Researcher: The target is an HTH merR-type domain-containing protein from Pseudomonadota, possibly just one domain of it, and the binder is a nanobody.

Target: MSKTYSISELANEFDLTTRSIRFYEDQELLHPTRRGQTRVYSSKDRVRLKLTIRGKRLGFSLAEIRELFELWDETRSGSKSSCI

Starting design: QVQLQESGGGLVQAGGSLRLSCAASERNSSIKVMGWFRQGPGKEREFAAAITLSGGSTYYADSVKGRFTISRDNDKNTVYLQMNSLKPDDTAVYYCAAKRISDSWVVDIEEFYSYWGQGTQVTVSS

In silico complex, binder last:
């Protein structure tokens, strides 16, 4: 089952401000949905945030990180388990 | 439609060795990385090792570094995991996986792996 996260949960998990998380959304690195006026982040958004932080630490630009996420979207198989 | 098939699992005494194999059903030039993840009893699945298919660069989780060696045979579309100095904590189902994204800094992120084997059990007795 897909878990969702609030902005506060992500901020606390990654030791970030909510302003930083909103900035990453503005940079198209995160794609939350809305429930009313409240942002709802997917488990995929949590992975994107984790990798944004890692990529910046390694010296990648936000544009380079975004390109990786675009490639991921193009090459992904469904997130649902196939039971292999 | 790549299928991955693991083999070589089994029961082994602590301190022993096993070699796992993972054969891909066909050559697929879009596959850039092959690797191994493992899931121990009551634990989340974790990265163990990966190898790039073009340059042969290898990557290991800290918990297996120095004991496990990943290698490849591109002619047979097969990767191998040589596991030495096995410990009871290495007991897990080992999954072969393949990734179409070549970036090495994400080799440990299971969500980036497109193809998965069914797993092979490794049990290390004390």
């Amino acid at each position: 089952m897909s878990k969702t996260y609030s902005i506060s949960e992500l901020a606390n998990e990654f030791d970030l401000t909510t302003r930083s998380i909103r900035f990453y959304e503005d940079q198209e690195l995160l794609h939350p949905t809305r429930r009313g006026q409240t942002r709802v982040y997917s488990s995929k958004d949590r992975v994107r945030l984790k990798l944004t932080i890692r990529g910046k630490r390694l010296g990648f630009s936000l544009a380079e990180i975004r390109e990786l996420f675009e490639l991921w979207d193009e090459t992904r198989s469904g997130s649902k388990s196939s039971c292999i | 439609q790549v299928q991955l098939q693991e083999s070589g699992g089994g029961l082994v005494q602590a301190g022993g060795s096993l070699r796992l194999s993972c054969a891909a059903s066909e050559r697929n030039s879009s596959i850039k990385v092959m690797g191994w993840f493992r899931q121990g009893p009551g634990k989340e699945r974790e990265f163990a090792a990966a190898i790039t298919l073009s340059g042969g660069s290898t990557y290991y989780a800290d918990s297996v570094k120095g004991r496990f060696t990943i290698s490849r045979d591109n002619d047979k579309n097969t990767v191998y995991l040589q596991m030495n100095s096995l410990k009871p904590d290495d007991t897990a189902v080992y999954y072969c996986a393949a990734k179409r994204i070549s970036d090495s800094w994400v080799v440990d992120i299971e969500e980036f792996y497109s193809y998965w084997g069914q797993g092979t059990q490794v049990t290390v007795s004390s």

How does the nanobody sit?

Modeller: Structures and outcomes alike are computed here, so a prediction, never an assay, decides each verdict. Numbering runs sequentially along each chain. The binder's CDR3 loop lies against a mostly helical, hydrophobic target surface that includes Val47, Leu51, Leu68, Leu71 and Trp72, bordered by Arg54. Each variant is compared with the parent sequence, the best design so far.

Researcher: Binder Asp108 forms a salt bridge with target Arg54. Would p.Asp108Tyr be a predicted upgrade for binding?

Modeller: No, a large downgrade, with no reliable pose. A bulky, neutral ring probably cannot replace the charge pairing with arginine.

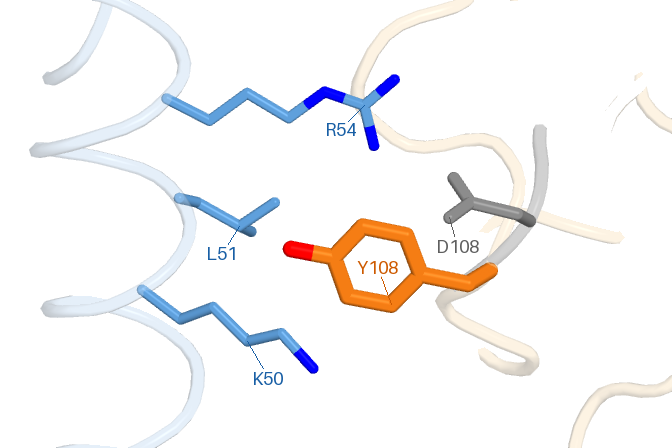
The p.Asp108Tyr site beside target Lys50, Leu51 and Arg54, with the old side chain gray, the new one orange and target residues blue. Only one of the repeated predictions is pictured each time, with dashes for its possible hydrogen bonds; the discussion ignores those that don't recur across predictions.

Researcher: Binder Val106 touches target Leu51, and binder Phe112 touches Leu51, Leu68 and Trp72. Is p.Val106Ala/p.Phe112Tyr predicted to be favourable or unfavourable?

Modeller: Strongly unfavourable, and the binder cannot be placed with confidence. Alanine may leave a gap, or tyrosine may bury its hydroxyl among nonpolar groups; the two effects cannot be separated.

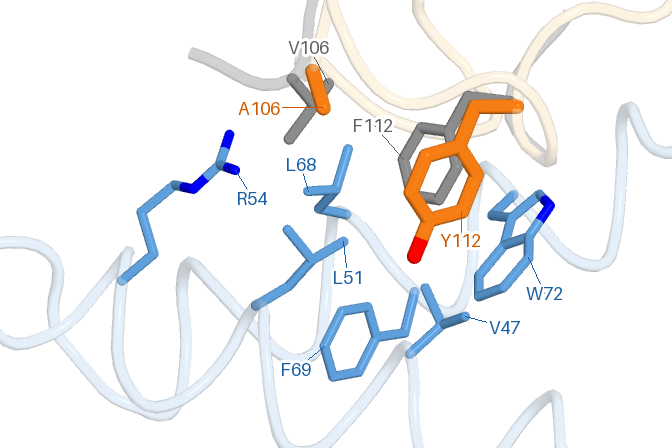
The p.Val106Ala/p.Phe112Tyr variant laid onto the parent's pose, near target Leu51, Leu68 and Trp72.

Researcher: Take that Arg54 salt bridge and the same phenylalanine together. Would the binder be expected to bind better or worse after p.Asp108Asn/p.Phe112Ile?

Modeller: Worse. Asn108 hydrogen-bonds to Arg54, while Ile112 keeps Leu51 and Trp72 but loses Leu68. Binder Ile101 and Val106 pick up Leu68, and binder Arg100 loses its hydrogen bond to the backbone of target Thr75. The missing charge is a plausible cost, though isoleucine could contribute.

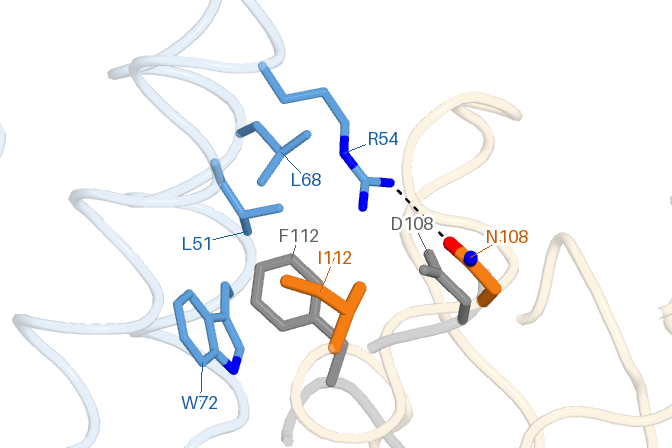
The p.Asp108Asn/p.Phe112Ile sites with target Leu51, Arg54, Leu68 and Trp72.

Researcher: Binder Trp105 nestles among target Leu51, Arg54, Gly55, Leu58, Phe60 and Leu68, its backbone hydrogen-bonded to Arg54. Does p.Trp105Phe/p.Phe112Ser, which also replaces the ring against Trp72, raise, lower or preserve predicted binding?

Modeller: It lowers it sharply, leaving no dependable pose. Both substitutions remove hydrophobic surface, so either could be responsible.

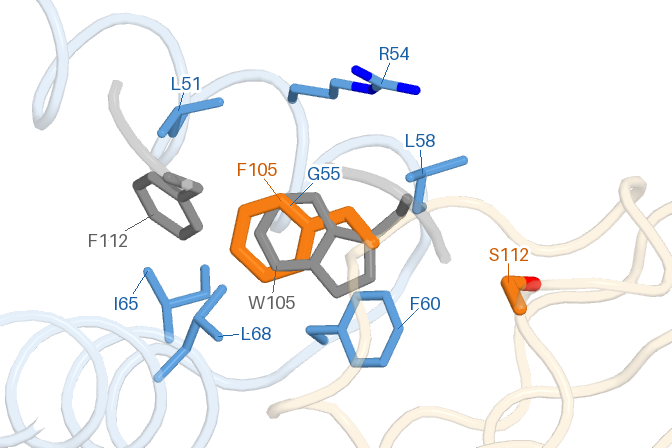
The p.Trp105Phe/p.Phe112Ser variant with target Leu51, Leu58, Phe60 and Leu68.

Researcher: Binder Ile101 rests against target Leu71 and Trp72. Does p.Ile101Tyr raise predicted binding?

Modeller: It doesn't; it lowers it greatly, and no clear pose emerges. Tyrosine may be too long and polar for a spot that accommodates a compact hydrocarbon.

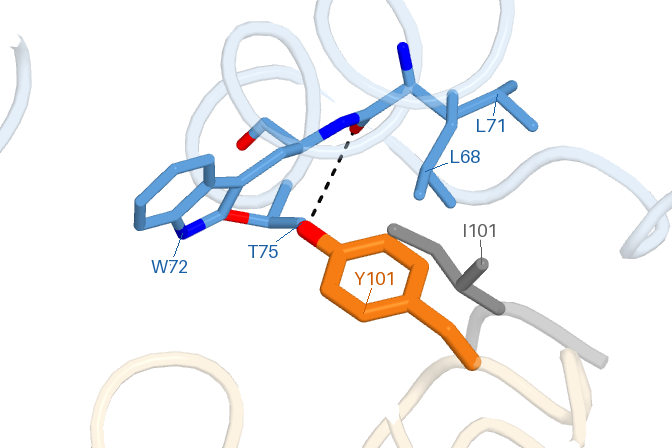
The p.Ile101Tyr site with target Leu68, Leu71, Trp72 and Thr75.

Researcher: Val33, in the binder's CDR1, has no consistent target contact. Suppose someone swapped in p.Val33Ile. Would that be a predicted upgrade?

Modeller: No, more of a wash. Isoleucine doesn't engage the target either, so its extra carbon presumably adds nothing. The starting design remains the parent.

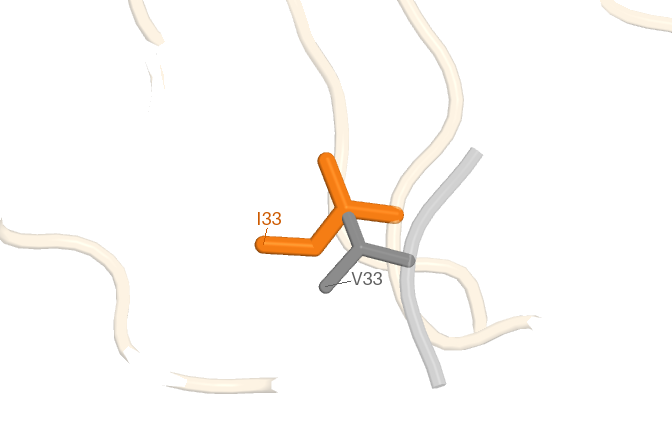
The p.Val33Ile site, with no target residue close enough to draw.

Researcher: Binder Glu111 lies against target Val47 and Trp72, with its backbone hydrogen-bonded to Trp72. Is p.Glu111Leu favourable or unfavourable in the prediction?

Modeller: Very unfavourable, with the pose left uncertain. Those nonpolar neighbours might seem to suit leucine, so the contacts don't readily explain this. Its shorter, branched shape may fit poorly.

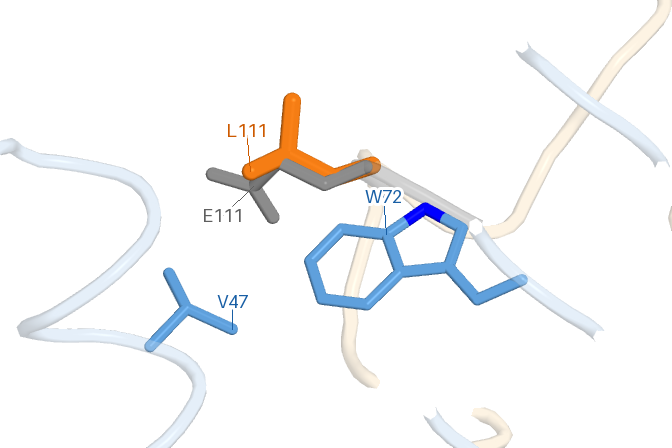
The p.Glu111Leu site with target Val47 and Trp72.

Researcher: Binder Asp103 touches target Leu68. Is binding expected to be better or worse after p.Asp103Arg?

Modeller: Better, and this variant becomes the parent. Arg103 keeps the Leu68 contact, and binder Val106 now reaches Leu68 too. Target Glu64 and Glu67 are nearby, so exchanging a negative charge for a positive one probably relieves repulsion.

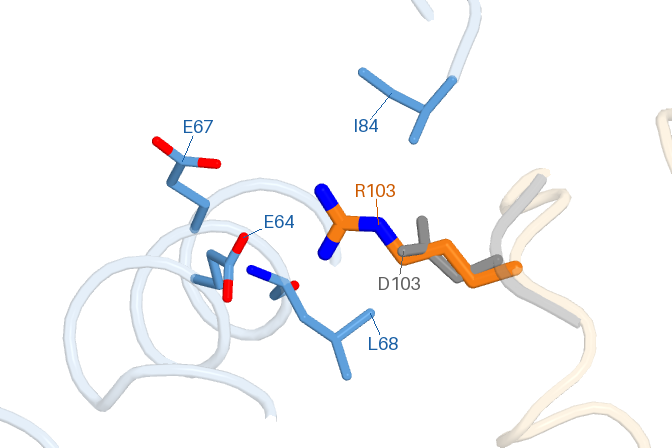
The p.Asp103Arg site with target Glu64, Glu67 and Leu68.

Researcher: Binder Glu110 makes no lasting target contact, while Phe112 still meets Leu51, Leu68 and Trp72. Does p.Glu110Pro/p.Phe112Leu raise, lower or preserve modelled binding?

Modeller: It raises it, and both substitutions join the parent. Pro110 has no regular target contact and Leu112 touches only Trp72, so the contacts don't account for the gain. Proline may stiffen the loop in a useful shape, but neither substitution can be credited alone.

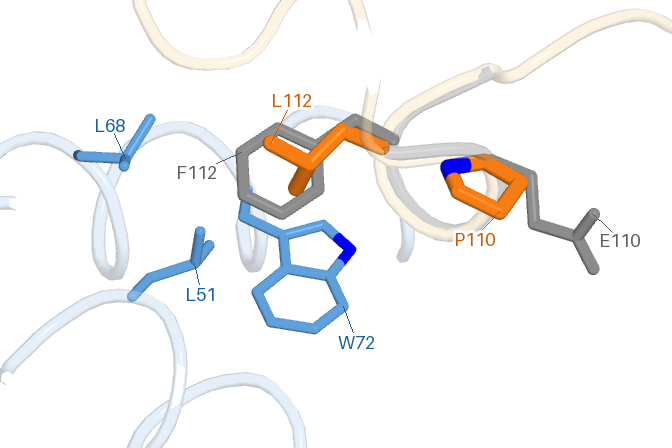
The p.Glu110Pro/p.Phe112Leu sites with target Leu51, Leu68 and Trp72.

Researcher: Thr52, in the binder's CDR2, has no stable contact with the target. Does p.Thr52Ser raise predicted binding?

Modeller: It doesn't; binding is about flat, and the parent stands. Serine also stays clear of the target, so the lost methyl group probably matters little.

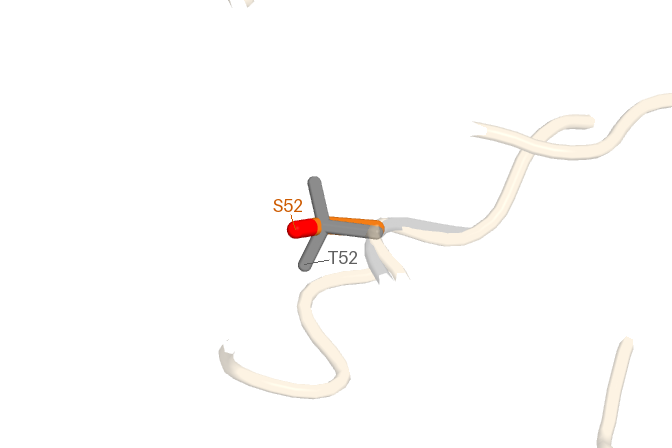
The p.Thr52Ser site, with no target residue within drawing range.

Researcher: Binder Val106 now touches target Leu51 and Leu68, and binder Glu111 still meets Val47 and Trp72. Would p.Val106Ala/p.Glu111Ser be a predicted upgrade?

Modeller: No, a steep downgrade, without a trustworthy pose. Shortening both side chains likely sacrifices packing. Both variants with Ala106 fare badly, but each carries a second substitution.

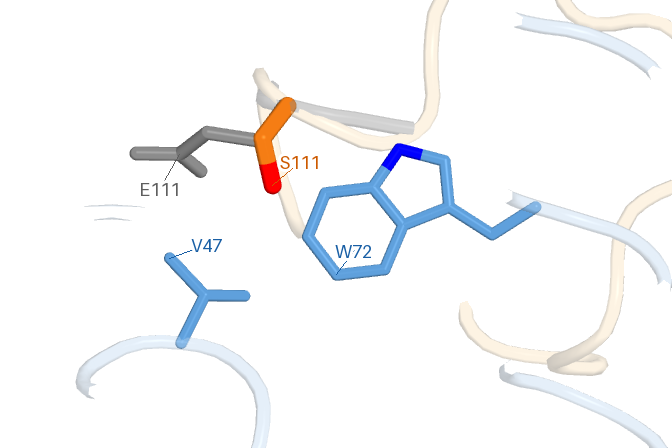
The p.Glu111Ser site with target Val47 and Trp72, the variant laid onto the parent's pose.

Researcher: Back to binder Trp105, in its pocket around target Leu51, Leu58 and Phe60. Is p.Trp105Tyr predicted to be favourable or unfavourable?

Modeller: Heavily unfavourable, with no settled pose. Being aromatic is apparently insufficient: tyrosine's single ring probably underfills the pocket and brings a hydroxyl into oily surroundings.

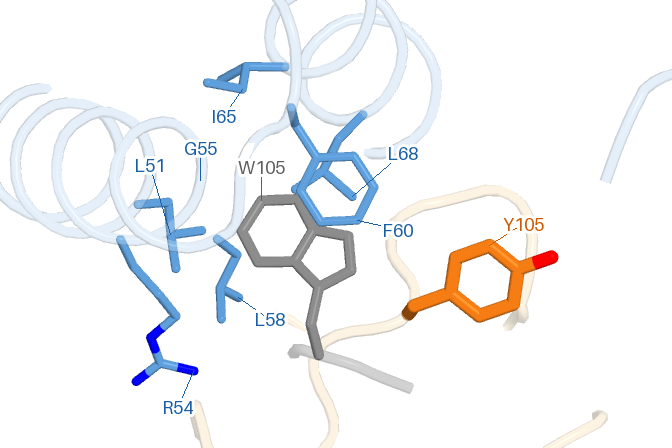
The p.Trp105Tyr variant laid onto the parent's pose, with target Leu51, Gly55, Leu58 and Phe60.

Researcher: Binder Ile101 now contacts target Leu68, Leu71 and Trp72. Would predicted binding be better or worse after p.Ile101Thr?

Modeller: Much worse. Thr101 only grazes Leu71, and binder Arg100 loses its hydrogen bond to the target's Thr75 backbone. Together with the tyrosine result, this suggests the position needs both moderate size and a nonpolar surface.

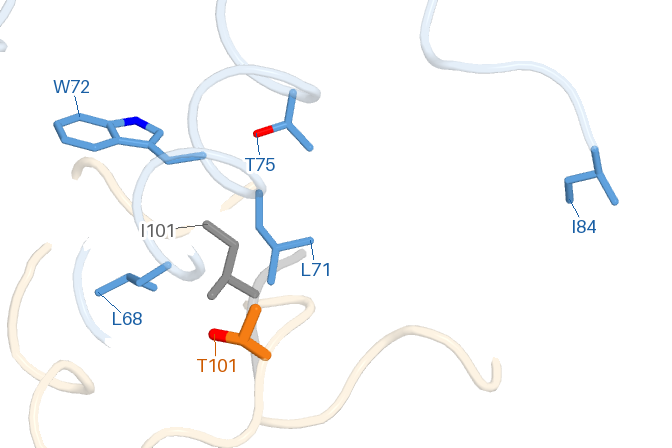
The p.Ile101Thr site with target Leu68, Leu71, Trp72 and Thr75.

Researcher: Binder Asn28, in CDR1, makes no sustained target contact. Does p.Asn28Asp raise, lower or preserve expected binding?

Modeller: It roughly preserves it. Aspartate finds no partner either, so the charge is probably too remote to matter. It isn't carried forward.

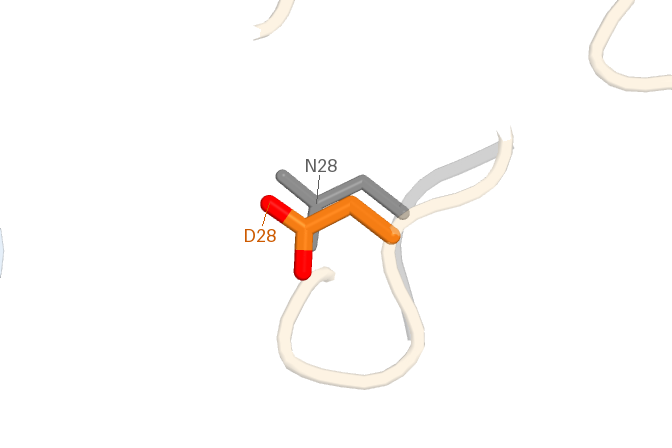
The p.Asn28Asp site, with no target residue near enough to show.

Researcher: Its neighbour Ser29 also lacks a regular target contact. Does p.Ser29Asp raise predicted binding?

Modeller: It doesn't; binding is essentially level, and serine stays. Asp29 remains off the interface, which suggests this stretch tolerates a negative charge without benefiting.

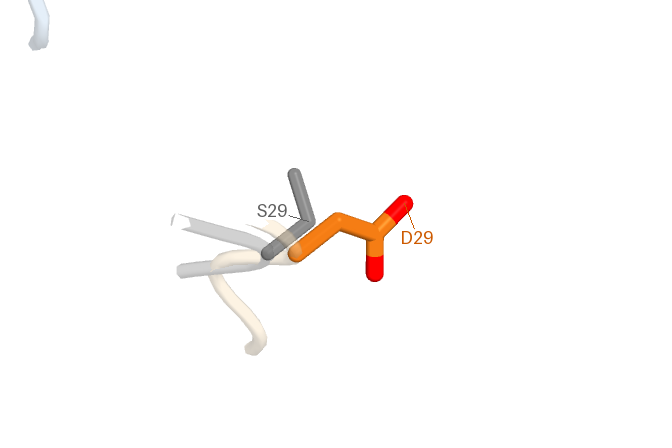
The p.Ser29Asp site, with no target residue close enough to appear.

Researcher: Binder Leu112 leans on target Trp72. Would swapping in p.Leu112Arg be an upgrade in the prediction?

Modeller: No, a major downgrade, and the pose becomes unreliable. Arginine can stack against tryptophan, but here it probably forces a long, charged side chain into a hydrophobic patch.

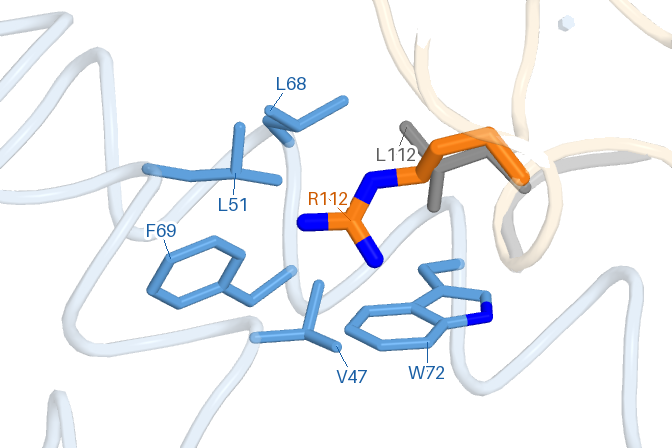
The p.Leu112Arg variant laid onto the parent's pose, with target Val47, Leu51, Leu68 and Trp72.

Researcher: Binder Lys32 has no steady partner on the target. In this parent, binder Arg103 touches target Leu68 and forms a salt bridge with Glu67. Is p.Lys32Tyr/p.Arg103Leu expected to be favourable or unfavourable?

Modeller: Markedly unfavourable. Tyr32 reaches Ser81, Ser82 and Cys83 at the target's tail. Leu103 keeps Leu68 but cannot form the salt bridge, and binder Val106 loses Leu51 and Leu68. Losing the positive charge may be the cost, although tyrosine could also be pulling the binder out of position.

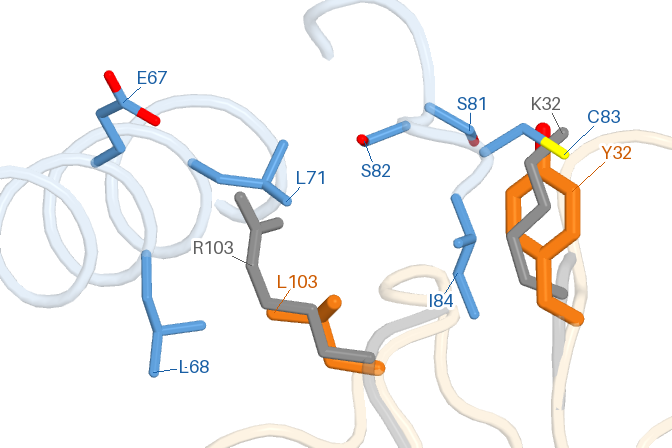
The p.Lys32Tyr/p.Arg103Leu sites with target Glu67, Leu68, Ser81, Ser82 and Cys83.

Researcher: Binder Trp105 still spans the pocket from target Leu51 to Phe60 and Leu68. Is modelled binding better or worse after p.Trp105Leu?

Modeller: Far worse, with no convincing pose. Leucine is hydrophobic but much smaller. Every replacement here shrinks the side chain and fares badly, suggesting that the pocket needs the whole indole ring system.

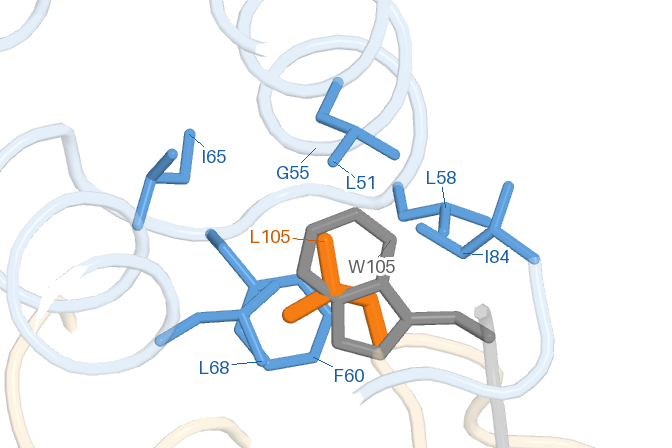
The p.Trp105Leu site with target Leu51, Leu58, Phe60 and Leu68.

Researcher: Binder Arg100 touches target Thr75 and hydrogen-bonds to its backbone. Binder Glu111 retains its Val47 and Trp72 contacts. Does p.Arg100Glu/p.Glu111Met raise, lower or preserve predicted binding?

Modeller: It raises it, and both are kept. Glu100 still touches Thr75 but hydrogen-bonds to the backbone of target Arg76. Met111 keeps Val47 and Trp72, adds target Ser43 and Lys44, and shifts its backbone hydrogen bond from Trp72 to Ser77. Binder Val106 loses Leu68. Methionine is long and flexible like glutamate, which may let it fit where leucine and serine seem not to, though Glu100 could be supplying the gain.

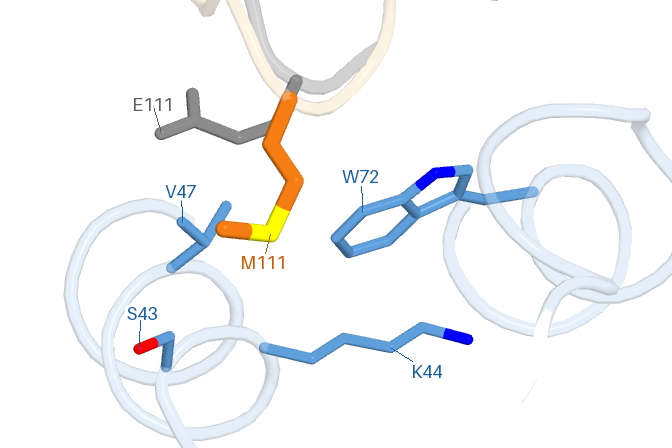
The p.Glu111Met site with target Ser43, Lys44, Val47 and Trp72.

Researcher: Which design comes out best overall?

Modeller: That one, carrying p.Arg100Glu/p.Asp103Arg/p.Glu110Pro/p.Glu111Met/p.Phe112Leu. It is predicted to bind far better than the start, with a confidently modelled interface. Binder Leu112 and Ser114 also hydrogen-bond to target Ser77, and binder Tyr115 rests on Arg76.

Final design: QVQLQESGGGLVQAGGSLRLSCAASERNSSIKVMGWFRQGPGKEREFAAAITLSGGSTYYADSVKGRFTISRDNDKNTVYLQMNSLKPDDTAVYYCAAKEISRSWVVDIPMLYSYWGQGTQVTVSS

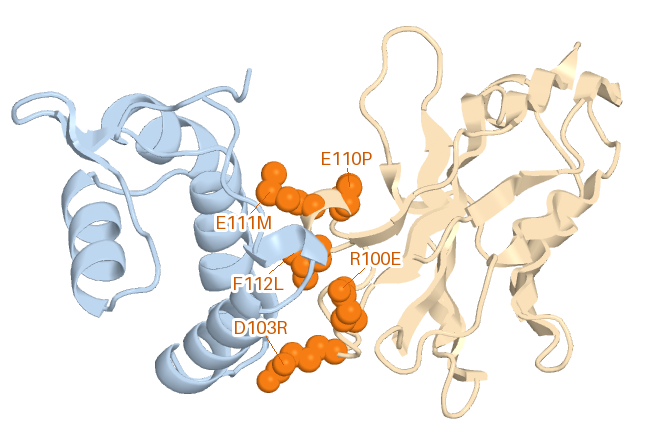
The whole final complex, target pale blue and binder pale orange, with side chains that differ from the start as orange spheres.

Researcher: So what does this target want from a binder?

Modeller: The predictions favour a CDR3 that closely fits its hydrophobic surface. That means tryptophan at binder position 105 in the pocket by target Leu51, Leu58 and Phe60, isoleucine at 101 against Leu68 and Trp72, and a nonpolar residue such as leucine at 112. Val106 looks worth keeping, though it is never varied alone.

At the edges they favour complementary charges: aspartate at binder 108 for target Arg54, and arginine at 103 near the target's glutamates, although its Glu67 salt bridge is absent from the final model. Position 111 seems to suit a long, flexible side chain. Met111 with Glu100, and Pro110 with Leu112, are supported only as pairs.

The predictions argue against shrinking Trp105, putting tyrosine or threonine at 101, placing leucine at 111 or arginine at 112, and giving up the charge at 108. Small changes to CDR1 and CDR2 away from the target make little predicted difference.